Interviewer: The target is an N-acetyltransferase from the Chryseobacterium group: MNGRWTISEEGKNLGKMQYRWLNKSKFDIFSTEVEKEYEGKGYAKNLLNAAVKYARDNRKKISATCSFAKEVFENSAEYNDVYEKN

The starting binder is a nanobody: QVQLVESGGGLVQAGGSLTLSCVASGRIFIILGMGWFRQAPGKEREFVAAINLPDDRTNYADSVKGRFTISRDDAKNTVYLQMNSLKPEETAVYYCAASLNVGRLSRAETYDYWGQGTQVTVSS

Where do they meet?

Designer: The binder's CDR1 and CDR2 loops make backbone hydrogen bonds along the target's Arg4 to Glu10 stretch, mostly strand, while CDR1 and CDR3 touch a helix carrying target Tyr43 and Tyr54. Numbering is sequential, not by an antibody scheme. However plausible, these structures and binding effects are all computed, not measured.

Interviewer: The first round is P54D+D55L. Binder Pro54 bonds backbone to backbone with target Arg4 and rests against Trp5 and Tyr19, while binder Asp55 only grazes the target. Is binding lower or higher afterward?

Designer: Lower, by prediction, so the starting design stays. No reliable placement emerges. Aspartate may suit that aromatic patch poorly, but either edit could be responsible.

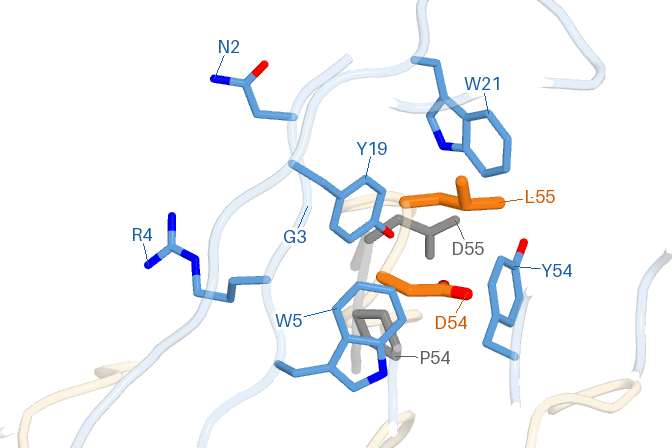
P54D+D55L is shown near target Arg4, Trp5 and Tyr19, with old side chains gray, new ones orange and target residues blue. Dashes in these pictures mark polar contacts in a single prediction; a bond that most other predictions lack is treated as absent in the text.

Interviewer: In G26N+F29L, binder Gly26 and Phe29 start with backbone bonds to target Glu10 and Ser8 respectively, and Phe29 also leans on that serine. True or false: this variant binds less tightly than the start.

Designer: True, it is predicted to bind less tightly, and is dropped. Its position on the target is uncertain, so contacts cannot say why.

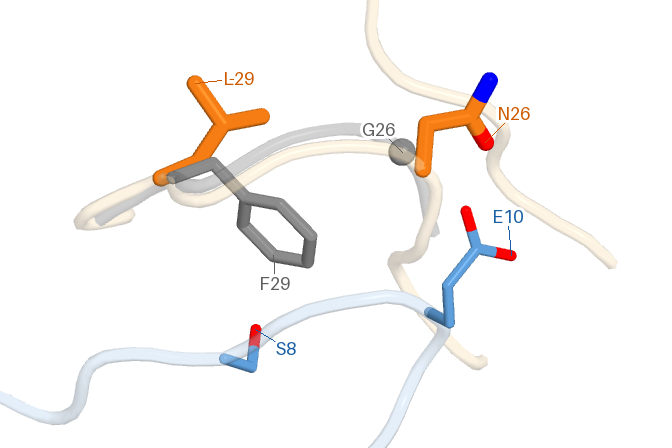
G26N+F29L is shown with target Ser8 and Glu10.

Interviewer: Binder Val102, in CDR3, lies against target Tyr54. How does binding shift, if at all, with V102E?

Designer: Predicted binding shifts upward, making this the best design so far. Glu102 lies against the same tyrosine, so the contacts don't explain the gain. Perhaps its carbon stem preserves the packing while its charged tip favors water.

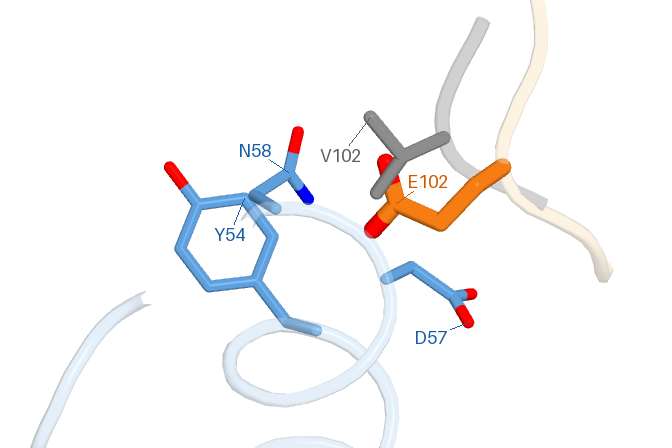
V102E is shown with target Tyr54, Asp57 and Asn58.

Interviewer: G26R+P54N changes binder Gly26, bonded to target Glu10, and binder Pro54, which meets target Arg4 and Trp5. What is the expected outcome?

Designer: Probably greatly diminished binding, so the V102E design stands. The variant has no dependable pose. Both edits fall where the backbones pair, and either might disturb that pairing.

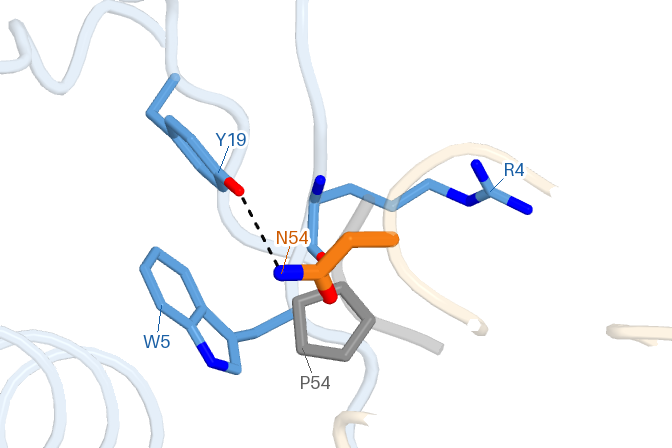
P54N is shown with target Arg4, Trp5 and Tyr19.

Interviewer: P54R+R104P replaces that same proline and the binder's Arg104, a CDR3 residue without lasting target contact. Would you expect it to help?

Designer: Yes, it should help greatly, and both edits join V102E in the best design so far. Binder Arg54 keeps the backbone bond to target Arg4, lies against target Trp5, Tyr19 and Tyr54, and hydrogen-bonds to Tyr19. Binder Ile30 gains contact with target Trp5, and binder Arg72 with target Arg4.

Arginine's long stem and flat, charged tip plausibly suit aromatic rings. Binder Pro104 makes no lasting contact but might stiffen CDR3, so the credit cannot be divided.

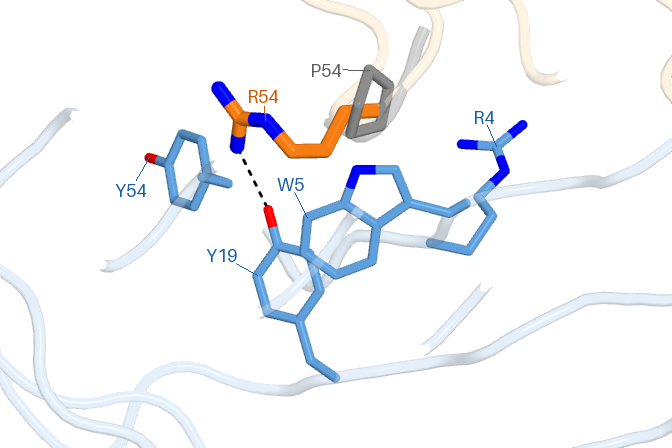
P54R is shown with target Arg4, Trp5, Tyr19 and Tyr54.

Interviewer: G26Y+D56S alters binder Gly26, paired with target Glu10, and binder Asp56, salt-bridged to target Arg4. Does binding come out lower or higher?

Designer: Much lower in the prediction, and neither edit is kept. No clear pose emerges. Serine cannot form the salt bridge, and tyrosine may crowd CDR1; either could matter.

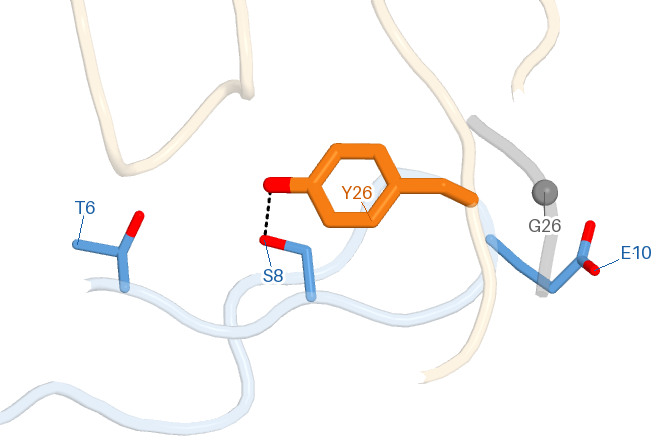
G26Y is shown with target Thr6, Ser8 and Glu10.

Interviewer: L53K+R54P changes binder Leu53, which just brushes target Arg4, and returns the binder's Arg54, on the aromatic patch, to proline. True or false: binding is weaker than in the best design so far.

Designer: True, it is predicted to be far weaker, so both are discarded. The variant cannot be placed with confidence. Proline gives up arginine's reach, and lysine may be repelled by target Arg4.

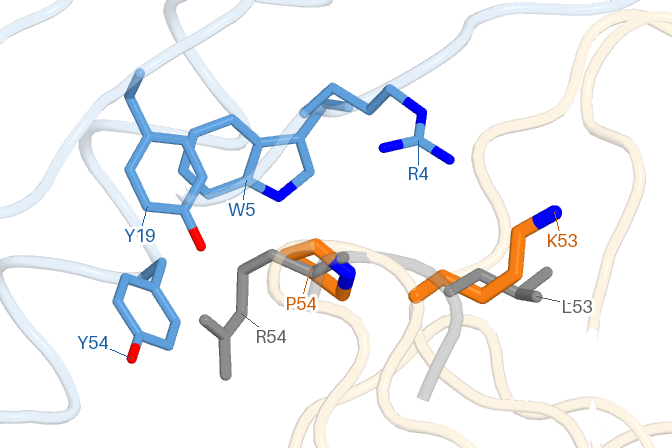
L53K+R54P is shown with target Arg4, Trp5, Tyr19 and Tyr54.

Interviewer: R54Q+D55N replaces the same binder arginine and its neighbor Asp55, which skims the target's N-terminus and Tyr19. Is there any shift in binding?

Designer: It shifts downward in the model, so the best design so far is unchanged. Binder Gln54 retains the backbone bond and touches target Trp5 and Tyr54, but loses Tyr19. That loss may contribute, even though binder Glu102 gains a hydrogen bond to target Asn58.

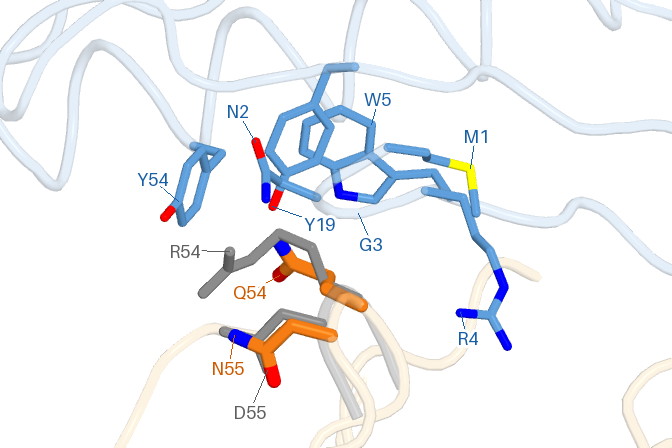
R54Q+D55N is shown with target Asn2, Arg4, Trp5, Tyr19 and Tyr54.

Interviewer: Binder Ile30 nestles among target Trp5, Thr6, Ile7, Asn46 and Leu47, while binder Arg54 covers the aromatic patch. What is expected of I30Y+R54W?

Designer: Probably much poorer binding, and the pair is set aside. No trustworthy pose is found. Tyrosine may be too large for the groove between strand and helix, or tryptophan may fit the patch badly.

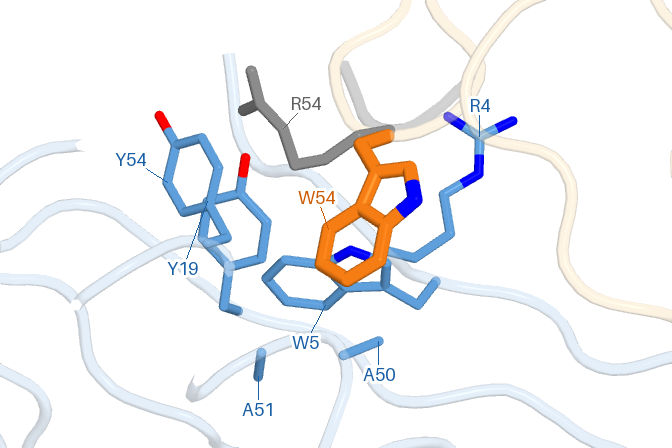
R54W, laid onto the earlier design's pose, is shown with target Trp5, Tyr19, Ala50 and Tyr54.

Interviewer: D55E lengthens binder Asp55, which only grazes target Met1, Asn2, Gly3 and Tyr19. Should that help engagement?

Designer: No, it is predicted to hinder it, so aspartate stays. Binder Glu55 hydrogen-bonds to target Tyr19 and Trp21 and rests on that tyrosine, while binder Ile30 loses contact with target Thr6. The new bonds may not repay the cost of ordering a longer side chain and stripping away its water.

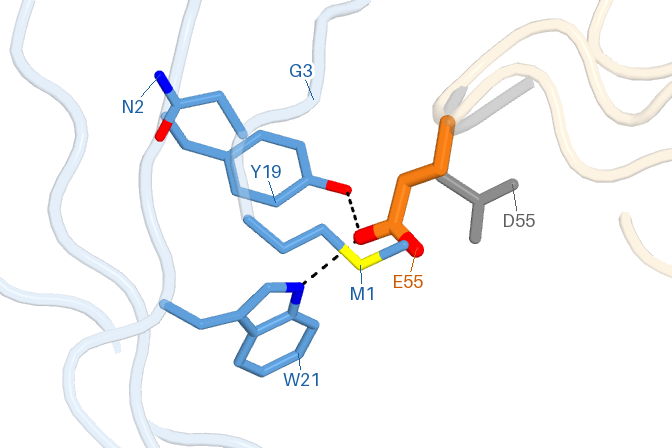
D55E is shown with target Met1, Asn2, Gly3, Tyr19 and Trp21.

Interviewer: Binder Phe29 leans on target Ser8 and pairs with its backbone. Is binding lower or higher after F29N?

Designer: Far lower, as computed, and the edit is dropped. The binder has no settled placement. Asparagine is polar and a poor strand former, so it may fail to support the local shape needed for pairing.

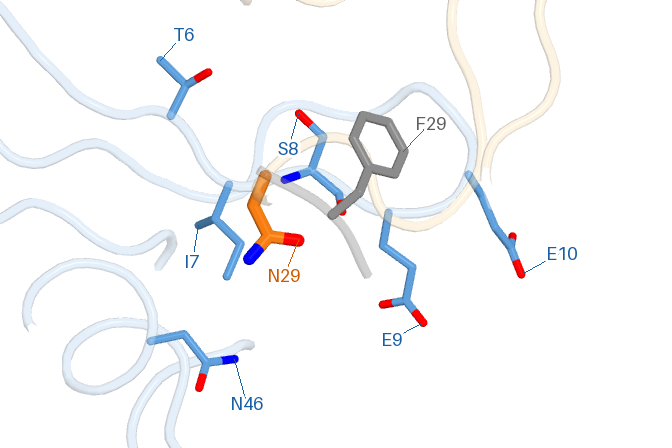
F29N, laid onto the earlier design's pose, is shown with target Ile7, Ser8 and Glu9.

Interviewer: R54Y+D56N swaps binder Arg54 on the aromatic patch and binder Asp56, the salt-bridge partner of target Arg4. True or false: this binds less tightly than the best design so far.

Designer: True, far less tightly by prediction, and neither edit carries forward. Without a reliable pose, I can only suspect the loss of arginine's contacts, aspartate's charge, or both.

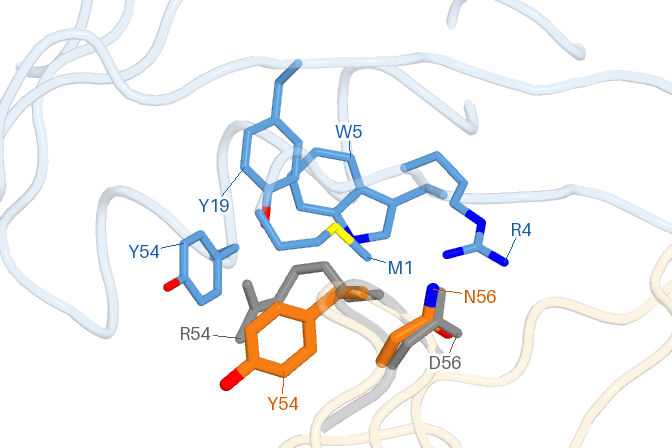
R54Y+D56N, laid onto the earlier design's pose, is shown with target Arg4, Trp5, Tyr19 and Tyr54.

Interviewer: Binder Ile30 occupies the groove by target Ile7 and Leu47. Which way, if any, does I30R move binding?

Designer: Predicted binding moves sharply downward, so isoleucine remains. No convincing pose appears. A long, charged side chain probably fits this largely nonpolar groove badly.

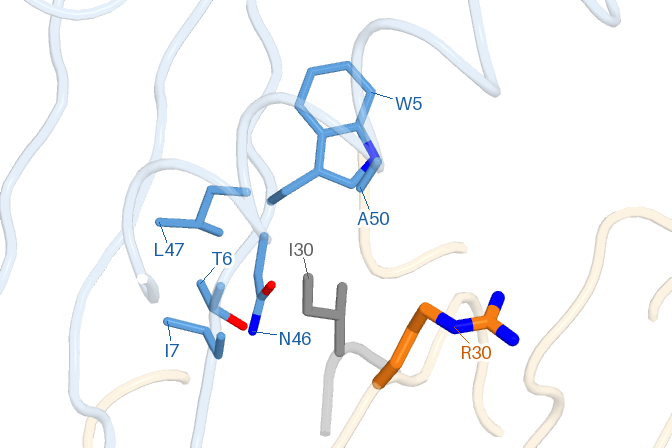
I30R, laid onto the earlier design's pose, is shown with target Trp5, Ile7, Leu47 and Ala50.

Interviewer: F29L+N101E changes binder Phe29, against target Ser8, and binder Asn101 in CDR3, which now only brushes target Lys53. What outcome is expected?

Designer: Probably improved binding, and this becomes the best design so far. Binder Leu29 keeps the backbone bond to target Ser8 without the packing, and binder Glu101 has no lasting contact, so no salt bridge explains the gain.

Binder Ile30 trades target Thr6 for Ala50, and binder Leu53 gains a backbone hydrogen bond to target Arg4. Binder Arg72 swaps packing against target Arg4 for a hydrogen bond to Thr6, while binder Ile28 loses target Glu9. The binder may simply sit better, though neither edit is isolated. Since leucine is tolerated here, G26N looks the likelier cause in the second round.

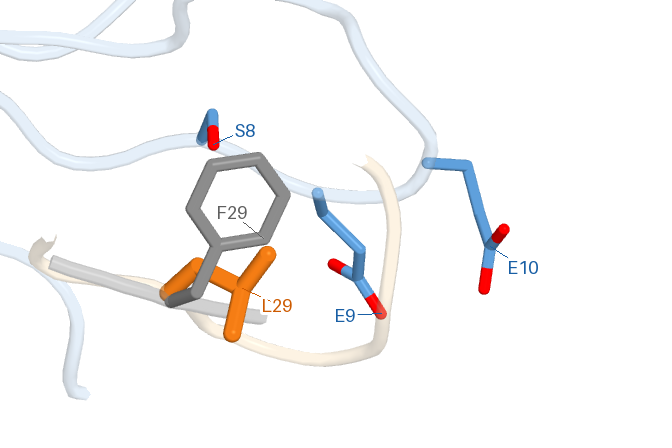
F29L is shown with target Ser8, Glu9 and Glu10.

Interviewer: G26S adds a small side chain to binder Gly26, which pairs with the backbone of target Glu10. Would you expect that to help?

Designer: No, it is expected to hinder binding, and glycine is retained. The backbone bond survives, so the contacts offer no explanation. The loop may need a conformation that glycine adopts most easily, which would also fit the rounds with asparagine, arginine and tyrosine here.

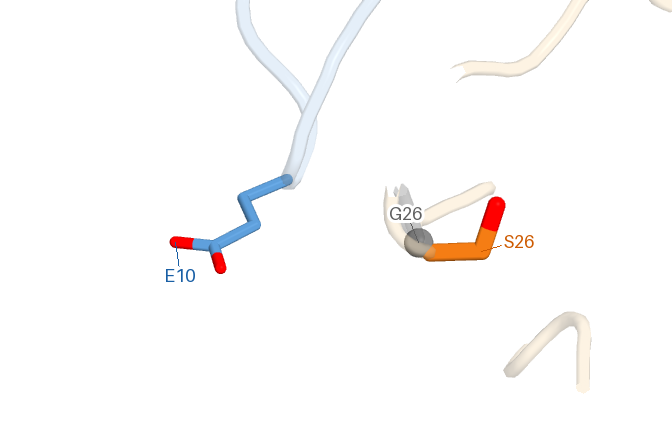
G26S is shown with target Glu10.

Interviewer: R27N+R54L changes binder Arg27, in faint contact with target Glu9 and Glu10, and binder Arg54, against target Trp5, Tyr19 and Tyr54. Is binding lower or higher?

Designer: Lower, in the model, so neither is adopted. Binder Asn27 is just as peripheral. Binder Leu54 keeps the backbone bond and target Trp5 and Tyr54, but misses Tyr19. Binder Leu53 and Arg72 lose their hydrogen bonds to the target, while binder Glu102 gains one to target Asn58. As with glutamine, losing Tyr19 may matter, but a second edit again clouds the cause.

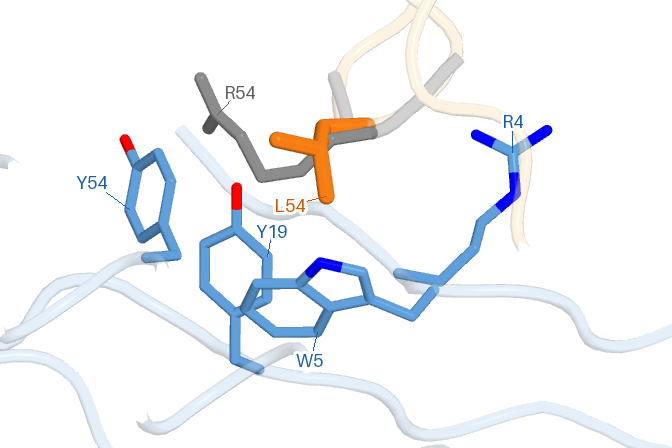
R54L is shown with target Arg4, Trp5, Tyr19 and Tyr54.

Interviewer: Which design is best overall?

Designer: The one carrying F29L+P54R+N101E+V102E+R104P, which has a confidently modelled interface and is predicted to bind far better than the start: QVQLVESGGGLVQAGGSLTLSCVASGRILIILGMGWFRQAPGKEREFVAAINLRDDRTNYADSVKGRFTISRDDAKNTVYLQMNSLKPEETAVYYCAASLEEGPLSRAETYDYWGQGTQVTVSS

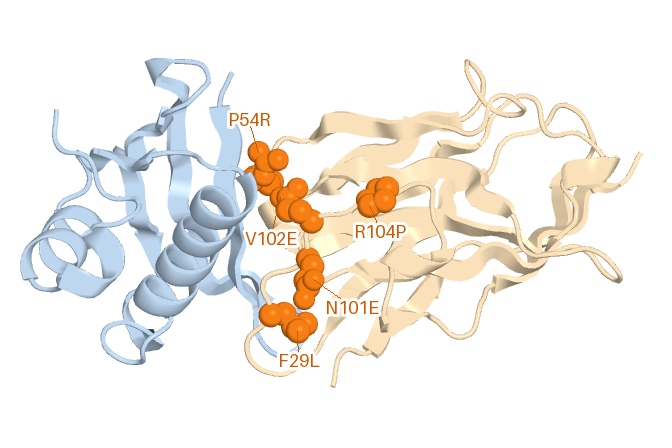
The whole final complex is shown with the target pale blue, the binder pale orange and side chains that differ from the start as orange spheres.

Interviewer: What does this target want from a binder?

Designer: The predictions favor backbone pairing from binder positions 26, 29 and 54 to target Glu10, Ser8 and Arg4. They prefer glycine at 26, a hydrophobic residue such as leucine or phenylalanine at 29, and isoleucine at 30 in the groove, with binder Ile28 nearby against target Ile7 and Tyr43.

The best-predicted designs have arginine at 54, spanning the aromatic patch and bonding to target Tyr19, although that position never changes alone. Glutamate is favored over valine at 102. Binder Asp56 and the framework's Asp74 supply negative charge for target Arg4, and binder Asn77 hydrogen-bonds to target Ser8.

The predictions argue against even a small side chain at 26, asparagine at 29, arginine at 30 and glutamate at 55, despite the hydrogen bonds that glutamate adds. Less certainly, because the edits come in pairs, they disfavor large rings at 30 or 54, lysine at 53 and removing the charge at 56.